Client: The target is a bacterial DUF4399 domain-containing protein. Its sequence is: MHPTVSMLAAMAAGTVFSASAFAQSARDIRGPSPLVAIENEPPAKLIVDPPLAEQLAQGLVFIQYRTENLRVVPVFGKGALDVSPRIGHLHITVDDAPWHFVDASGETVIVVGLTPGPHKVLFELADPTHRVITSETVSLTLPERKMEPNNK

The starting design is a 71-residue minibinder: QARSFFFPVPDEEQIQIGLDFLRDIVKISEANLAEADRMMREARKRGGQLQIIVDGPAPDGRLTFQYPIPR

Folding the sequences together gives this model.
Amino acid sequence: MHPTVSMLAAMAAGTVFSASAFAQSARDIRGPSPLVAIENEPPAKLIVDPPLAEQLAQGLVFIQYRTENLRVVPVFGKGALDVSPRIGHLHITVDDAPWHFVDASGETVIVVGLTPGPHKVLFELADPTHRVITSETVSLTLPERKMEPNNK
Amino acid sequence: QARSFFFPVPDEEQIQIGLDFLRDIVKISEANLAEADRMMREARKRGGQLQIIVDGPAPDGRLTFQYPIPR
């Protein structure tokens, strides 16, 4: 009754290709013809390091990340789904906020001004249409941060 | 070399922490600091979050400001 639909269609049919075809026809694409298609690129991977300890001790959140099989660039839209090698970007959410930052730089994520105590930073690897491919959550605890009162 | 910083600025205390960081650690100019101050306060009206990109060496690196995207 239920298992055949969920199991085979989601994994084996290349639902990404089918969804792209439903959303956009070749005739609806404006610009150069799609000479290169992404069909057999390995799965995209997201690797997020723990926060850098020295900076964390100072109340600063420095989180380095990298991607494999996906280039981080600020290019968006359904037409960018066909770019090879694969491209995308990051969504960064702090503490379950109802919004996220877009990070398309590939550079260290630096968060400033979080209060002492526990926090989490969600990294979502997204395709150019903002669909989430995979994610990692980094948990951390900030100490009592003291900026010495040296502004005299 | 450009650097990107993410500032949660929901209230005056966190704005001041962010401004102190830019002044004391990044060492941006007073003119840049005044601009960041204004933009952090504007960001409070828009969800209390701001990304600041500093491009170039202190103190006169160029600032770019970006807001987060609501879900």

Where does it sit?

Consultant: On a largely hydrophobic site built mostly from strands. The binder's first strand pairs with the target's backbone at I110 and V112, its first helix rests against target L60, V112 and G113, and its second strand and tail cover target W99 and F101. Every structure and binding outcome I describe is predicted rather than measured. Each mutant is compared with the best design so far, the reference.

Client: Before I put P68M on the order sheet, does it hurt binding?

Consultant: No, it's predicted to be essentially neutral. In the binder's tail, methionine keeps proline's contacts with target W99 and F101 and adds H100. Binder Q51 trades packing on target F101 for a hydrogen bond to the V102 backbone, while binder I69 loses its backbone bond to target H100 and binder F6 loses its packing on target I110. The gains and losses may cancel, and the reference stays.

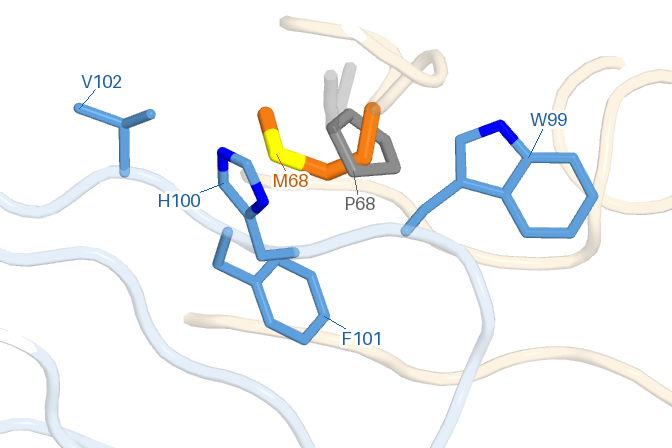
P68M, with the old side chain gray, the new one orange, and target W99, H100, F101 and V102 blue. Here and below, any dashes link polar atoms that lie close in one sampled model; the text goes by what most predictions agree on, which may be fewer bonds.

Client: Tag the D24I mutant as better, worse or a tie.

Consultant: Far worse, by prediction. D24, in the first helix, has no lasting contact with the target, yet the mutant can't be placed reliably. The contacts don't explain this.

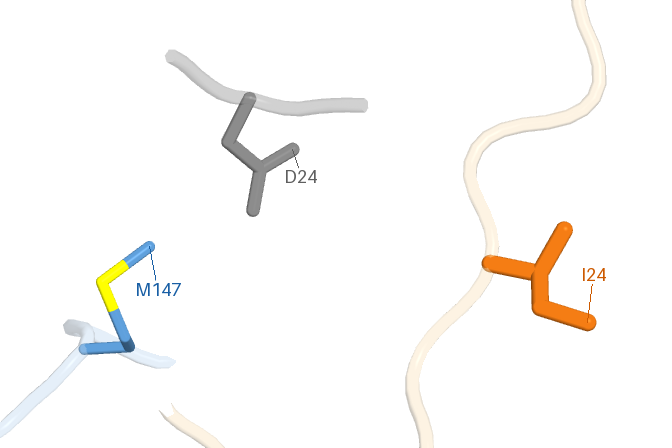
D24I laid onto the earlier design's pose, with target M147.

Client: How's binding affected by F21Y?

Consultant: Negatively, in the prediction. F21 reaches from the first helix to target L60 and V112, and with tyrosine the binding position becomes uncertain. A hydroxyl probably fits poorly against those nonpolar side chains.

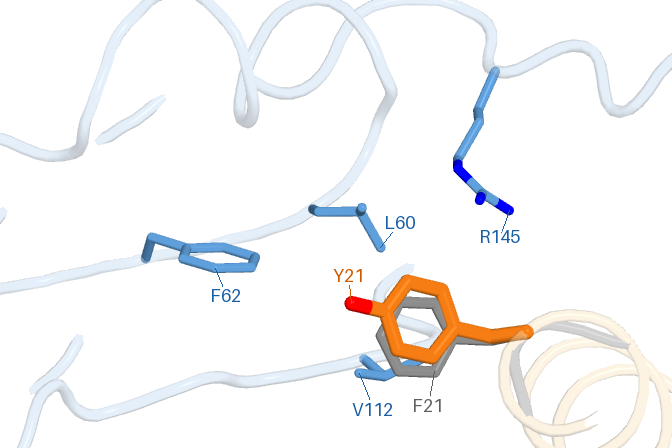
F21Y laid onto the earlier design's pose, with target L60, F62, V112 and R145.

Client: Consider F7Y. Does it raise, lower or preserve binding?

Consultant: It lowers predicted binding. F7, on the first strand, lies against target V112, whereas tyrosine only grazes F101, V112 and G113. Neighboring binder F6 also stops packing against target I110. New contacts from binder Q51 and I69 apparently don't make up for the looser strand.

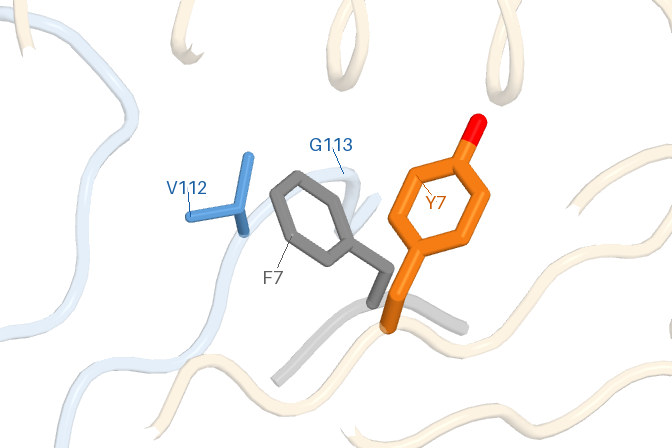
F7Y with target V112 and G113.

Client: If you tried Q14Y, what would you anticipate?

Consultant: A decline in predicted binding. Q14, in the first helix, hydrogen-bonds to the backbone of target G113. Tyrosine instead lies along G113, L114 and T115, which suggests that the bond is worth more than broader contact with this loop.

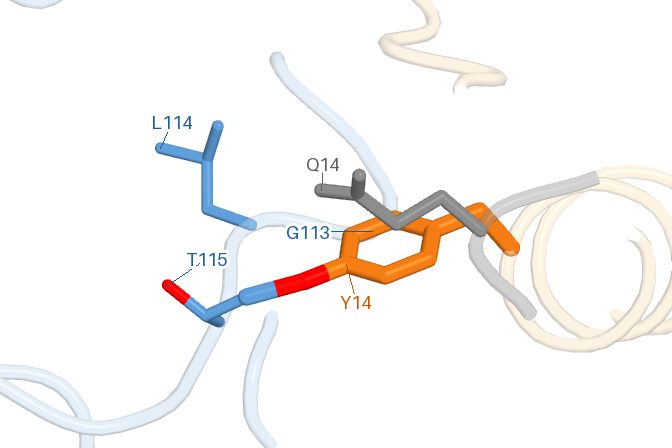
Q14Y with target G113, L114 and T115.

Client: Before I order S4A, does it hurt binding?

Consultant: No, the prediction is about the same, so the reference stands. Serine and alanine at this first-strand position both just brush target T108 and I110, so the hydroxyl seems dispensable. Binder F6 and I69 lose their packing against target I110 and V102, respectively, at no evident cost.

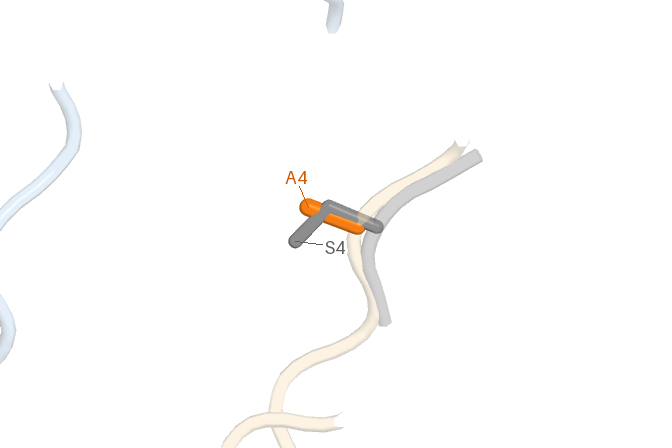
S4A, with no target residue close enough to be drawn.

Client: Better, worse or a tie for F6Q?

Consultant: Much worse, as modelled. F6 is central to the first strand, touching target F101, V109, I110 and V111 while its backbone pairs with I110 and V112. With glutamine, no dependable arrangement emerges. A flexible, polar side chain is probably a poor substitute for a ring on this hydrophobic patch.

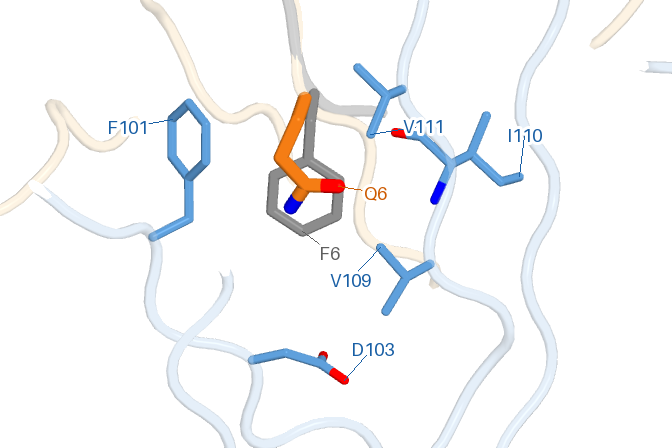
F6Q with target F101, D103, V109, I110 and V111.

Client: How does F6Y affect binding?

Consultant: Positively, according to the prediction. Tyrosine retains the packing against target F101, V109, I110 and V111, along with the backbone pairing, and binder Q14 now also rests against target G113. The ring likely preserves the fit while its hydroxyl suits the patch's polar edge near target D103, though this mutant shows no new hydrogen bond. F6Y becomes the reference.

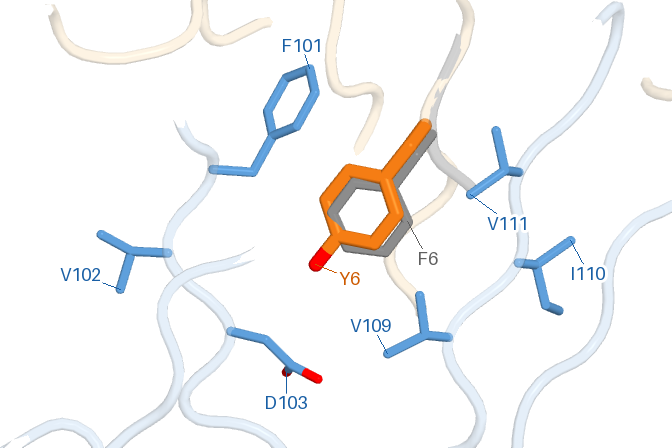
F6Y with target F101, V102, D103, V109, I110 and V111.

Client: Consider F5L on that background. Does it raise, lower or preserve binding?

Consultant: It's expected to lower it. Both side chains reach from the first strand to target I110, so the contacts offer no clear reason. The larger, flat ring may cover that residue better.

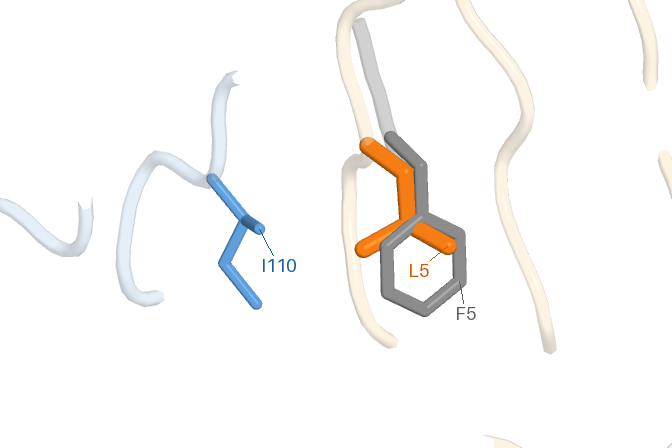
F5L with target I110.

Client: What would you anticipate from F7W?

Consultant: A decline in computed binding. Tryptophan still meets target V112, and binder Y6 gains target I92. But binder P8 comes away from target V111, and both the Q14 hydrogen bond and the I17 packing that link the binder to target G113 disappear. The bulkier ring seems to unsettle its neighbors.

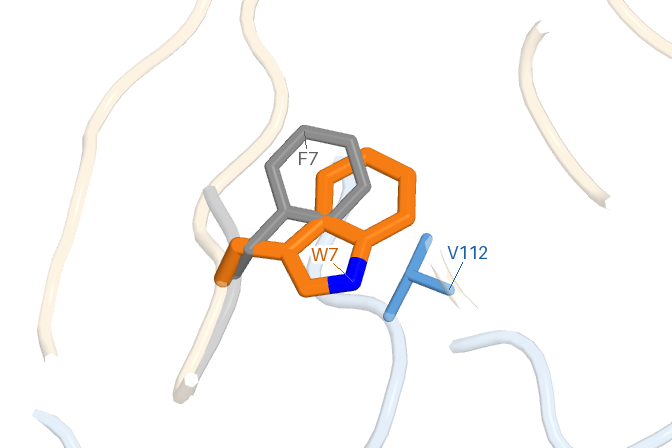
F7W with target V112.

Client: Before P68F goes on the order sheet, does it hurt?

Consultant: Yes, predicted binding suffers. Proline sits against target W99 and F101, while phenylalanine only skims W99. Binder Q49 gains contact with that tryptophan, but binder R71 loses its backbone bond to target P98. Since methionine is tolerated here, the trouble may be fitting a large, rigid ring into the tail.

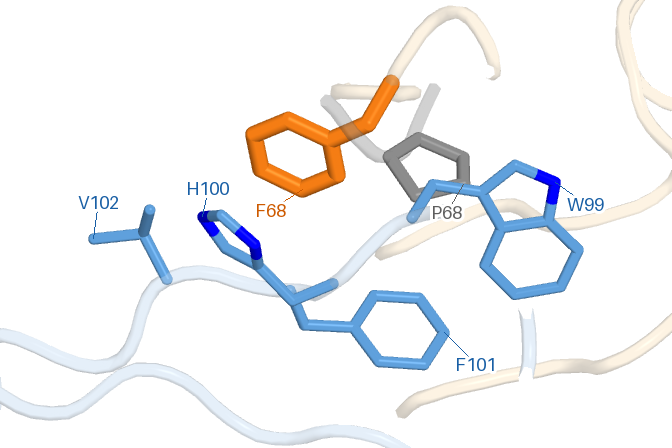
P68F with target W99, H100, F101 and V102.

Client: Tag Q16H: better, worse or tie?

Consultant: Worse, in the model. Neither residue at this first-helix position holds a contact with the target. Adjacent binder I17 loses its packing against target G113, so the effect may be indirect.

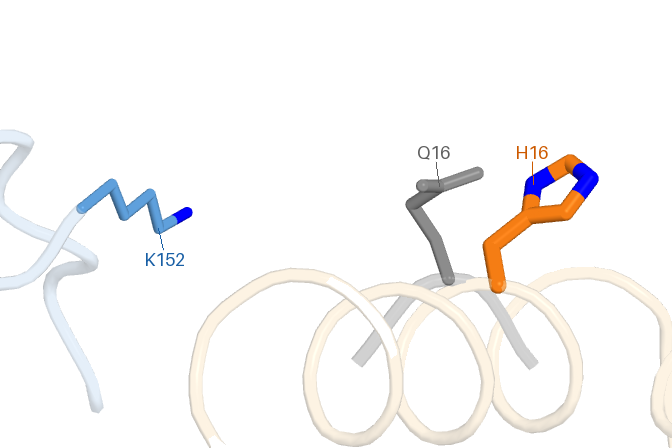
Q16H with target K152.

Client: How's binding affected by F7L?

Consultant: Very negatively, by prediction. Leucine still contacts target V112, as phenylalanine does, so the contacts don't account for so large a drop. With tyrosine and tryptophan also falling short, this position appears to prefer phenylalanine's particular size and shape.

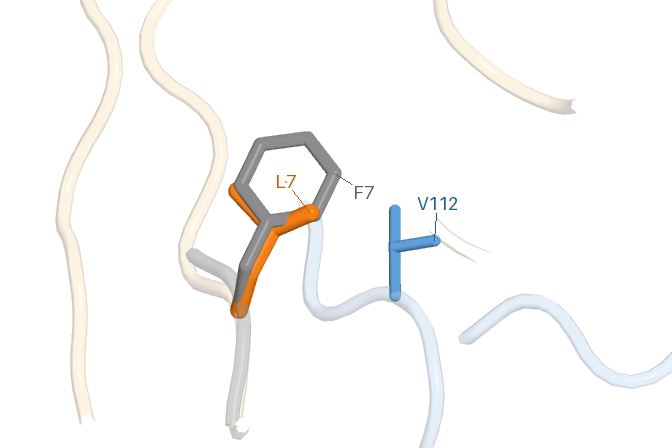
F7L with target V112, the old binder laid onto the new pose.

Client: Does Q14D raise, lower or preserve binding?

Consultant: It sharply lowers predicted binding. In the reference, Q14 both touches target G113 and bonds to its backbone, while the mutant has no trustworthy placement. Aspartate is shorter, charged and unable to donate a hydrogen bond as glutamine's amide can, and any of these could matter.

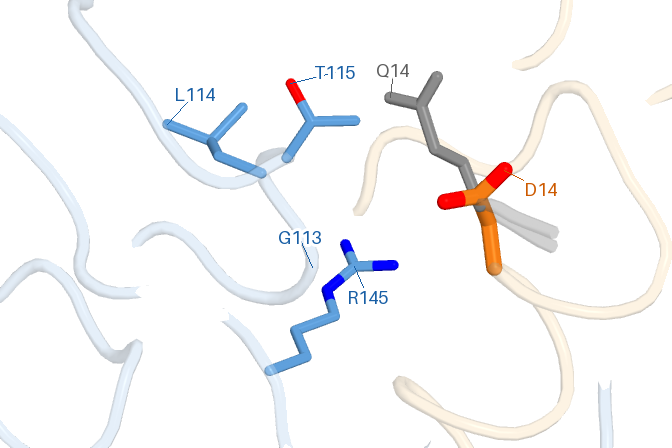
Q14D with target G113, L114, T115 and R145.

Client: If you tried L50F, what outcome would you expect?

Consultant: A steep decline in modelled binding. L50, on the second strand, makes only glancing contact with target F101, and the mutant's position on the target is unresolved. The larger ring might disturb the binder's own packing, but the interface contacts can't establish that.

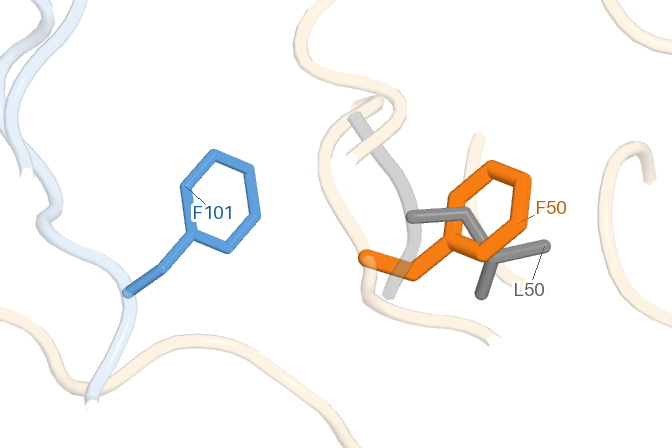
L50F with target F101.

Client: Before I order I25R, does it hurt binding?

Consultant: No, it's actually predicted to help. I25, in the first helix, has no persistent target contact, whereas arginine hydrogen-bonds to Q55 and Q58 on a target helix. Its length and hydrogen-bond donors plausibly suit those amides. The binder also shifts, and its Q1 meets target E107. The reference is now F6Y+I25R.

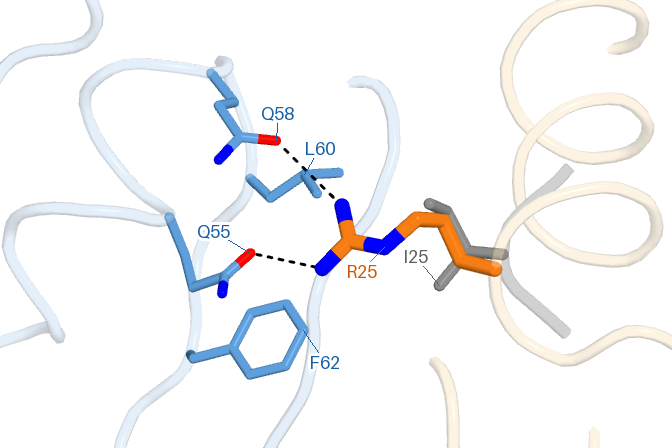
I25R with target Q55, Q58, L60 and F62.

Client: On this reference, is Q14D better, worse or a tie?

Consultant: Far worse again, in the prediction. The binder moves, and the hydrogen bond to target G113 gives way to faint contact with G113 and R145. Losses on both backgrounds, together with Q14Y, suggest that glutamine's bond matters.

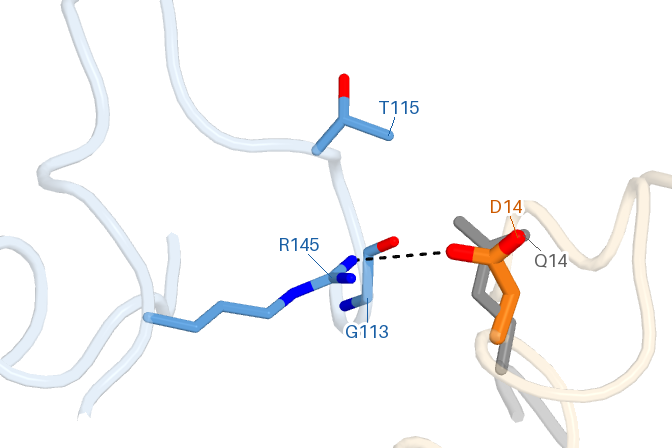
Q14D with target G113, T115 and R145.

Client: How's binding affected by P8M?

Consultant: Very positively, as predicted. In the reference, P8 on the first strand packs only against target L114. Methionine reaches V94, V111, G113 and L114, and forms a backbone hydrogen bond with V112. Proline lacks a backbone NH, so the mutation probably extends the strand pairing while also filling a hydrophobic space.

The binder shifts as well: its Q49 bonds to target W99, and its P68 and R71 gain target H100. Binder Q1 lets go of target E107, and binder Q51 loses a bond to the target's V102 backbone. This mutant becomes the reference.

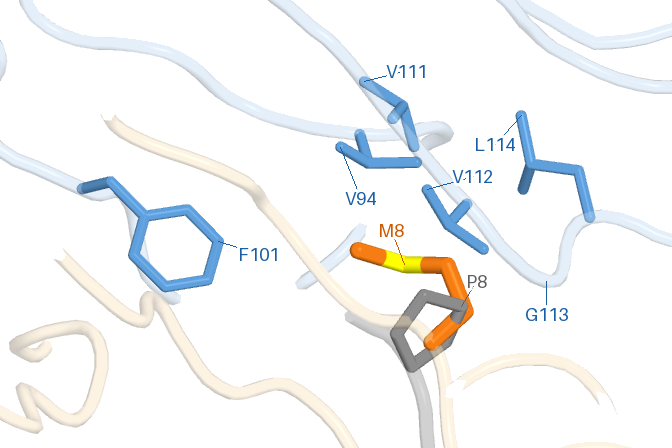
P8M with target V94, F101, V111, V112, G113 and L114.

Client: Which design comes out best overall?

Consultant: F6Y+P8M+I25R, which is predicted to bind far better than the start and has a confidently modelled interface. In this complex, binder Y6 also hydrogen-bonds to target D103. The sequence is: QARSFYFMVPDEEQIQIGLDFLRDRVKISEANLAEADRMMREARKRGGQLQIIVDGPAPDGRLTFQYPIPR

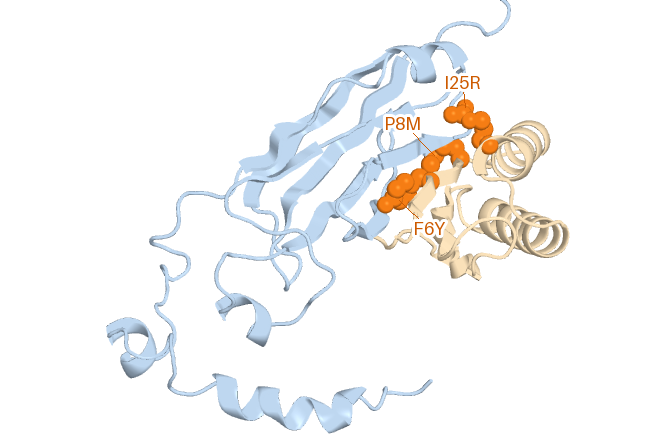
The whole final complex, with the target pale blue, the binder pale orange and side chains that differ from the start as orange spheres.

Client: So what does this target want from a binder?

Consultant: The predictions favor a strand that pairs with the target's backbone at I110 and V112 and carries large, mostly hydrophobic side chains. That means phenylalanine at binder positions 5 and 7, tyrosine at 6 over the patch around target F101 and V111, and methionine at 8, reaching target V94 and L114 with its backbone free to bond.

On the binder's helix, they favor Q14 for the target's G113 backbone, nonpolar F21 against target L60 and V112, and R25 for target Q55 and Q58. Binder Q49, Q51, P68, I69 and R71 cover the target's stretch from P98 to F101, with methionine tolerated at binder position 68.

They disfavor giving up the rings at binder positions 5 to 7, enlarging F7, adding a hydroxyl to F21, replacing Q14 with tyrosine or aspartate, and putting phenylalanine at 50 or 68. Even residues without firm target contacts call for care, since D24I and Q16H both lower predicted binding.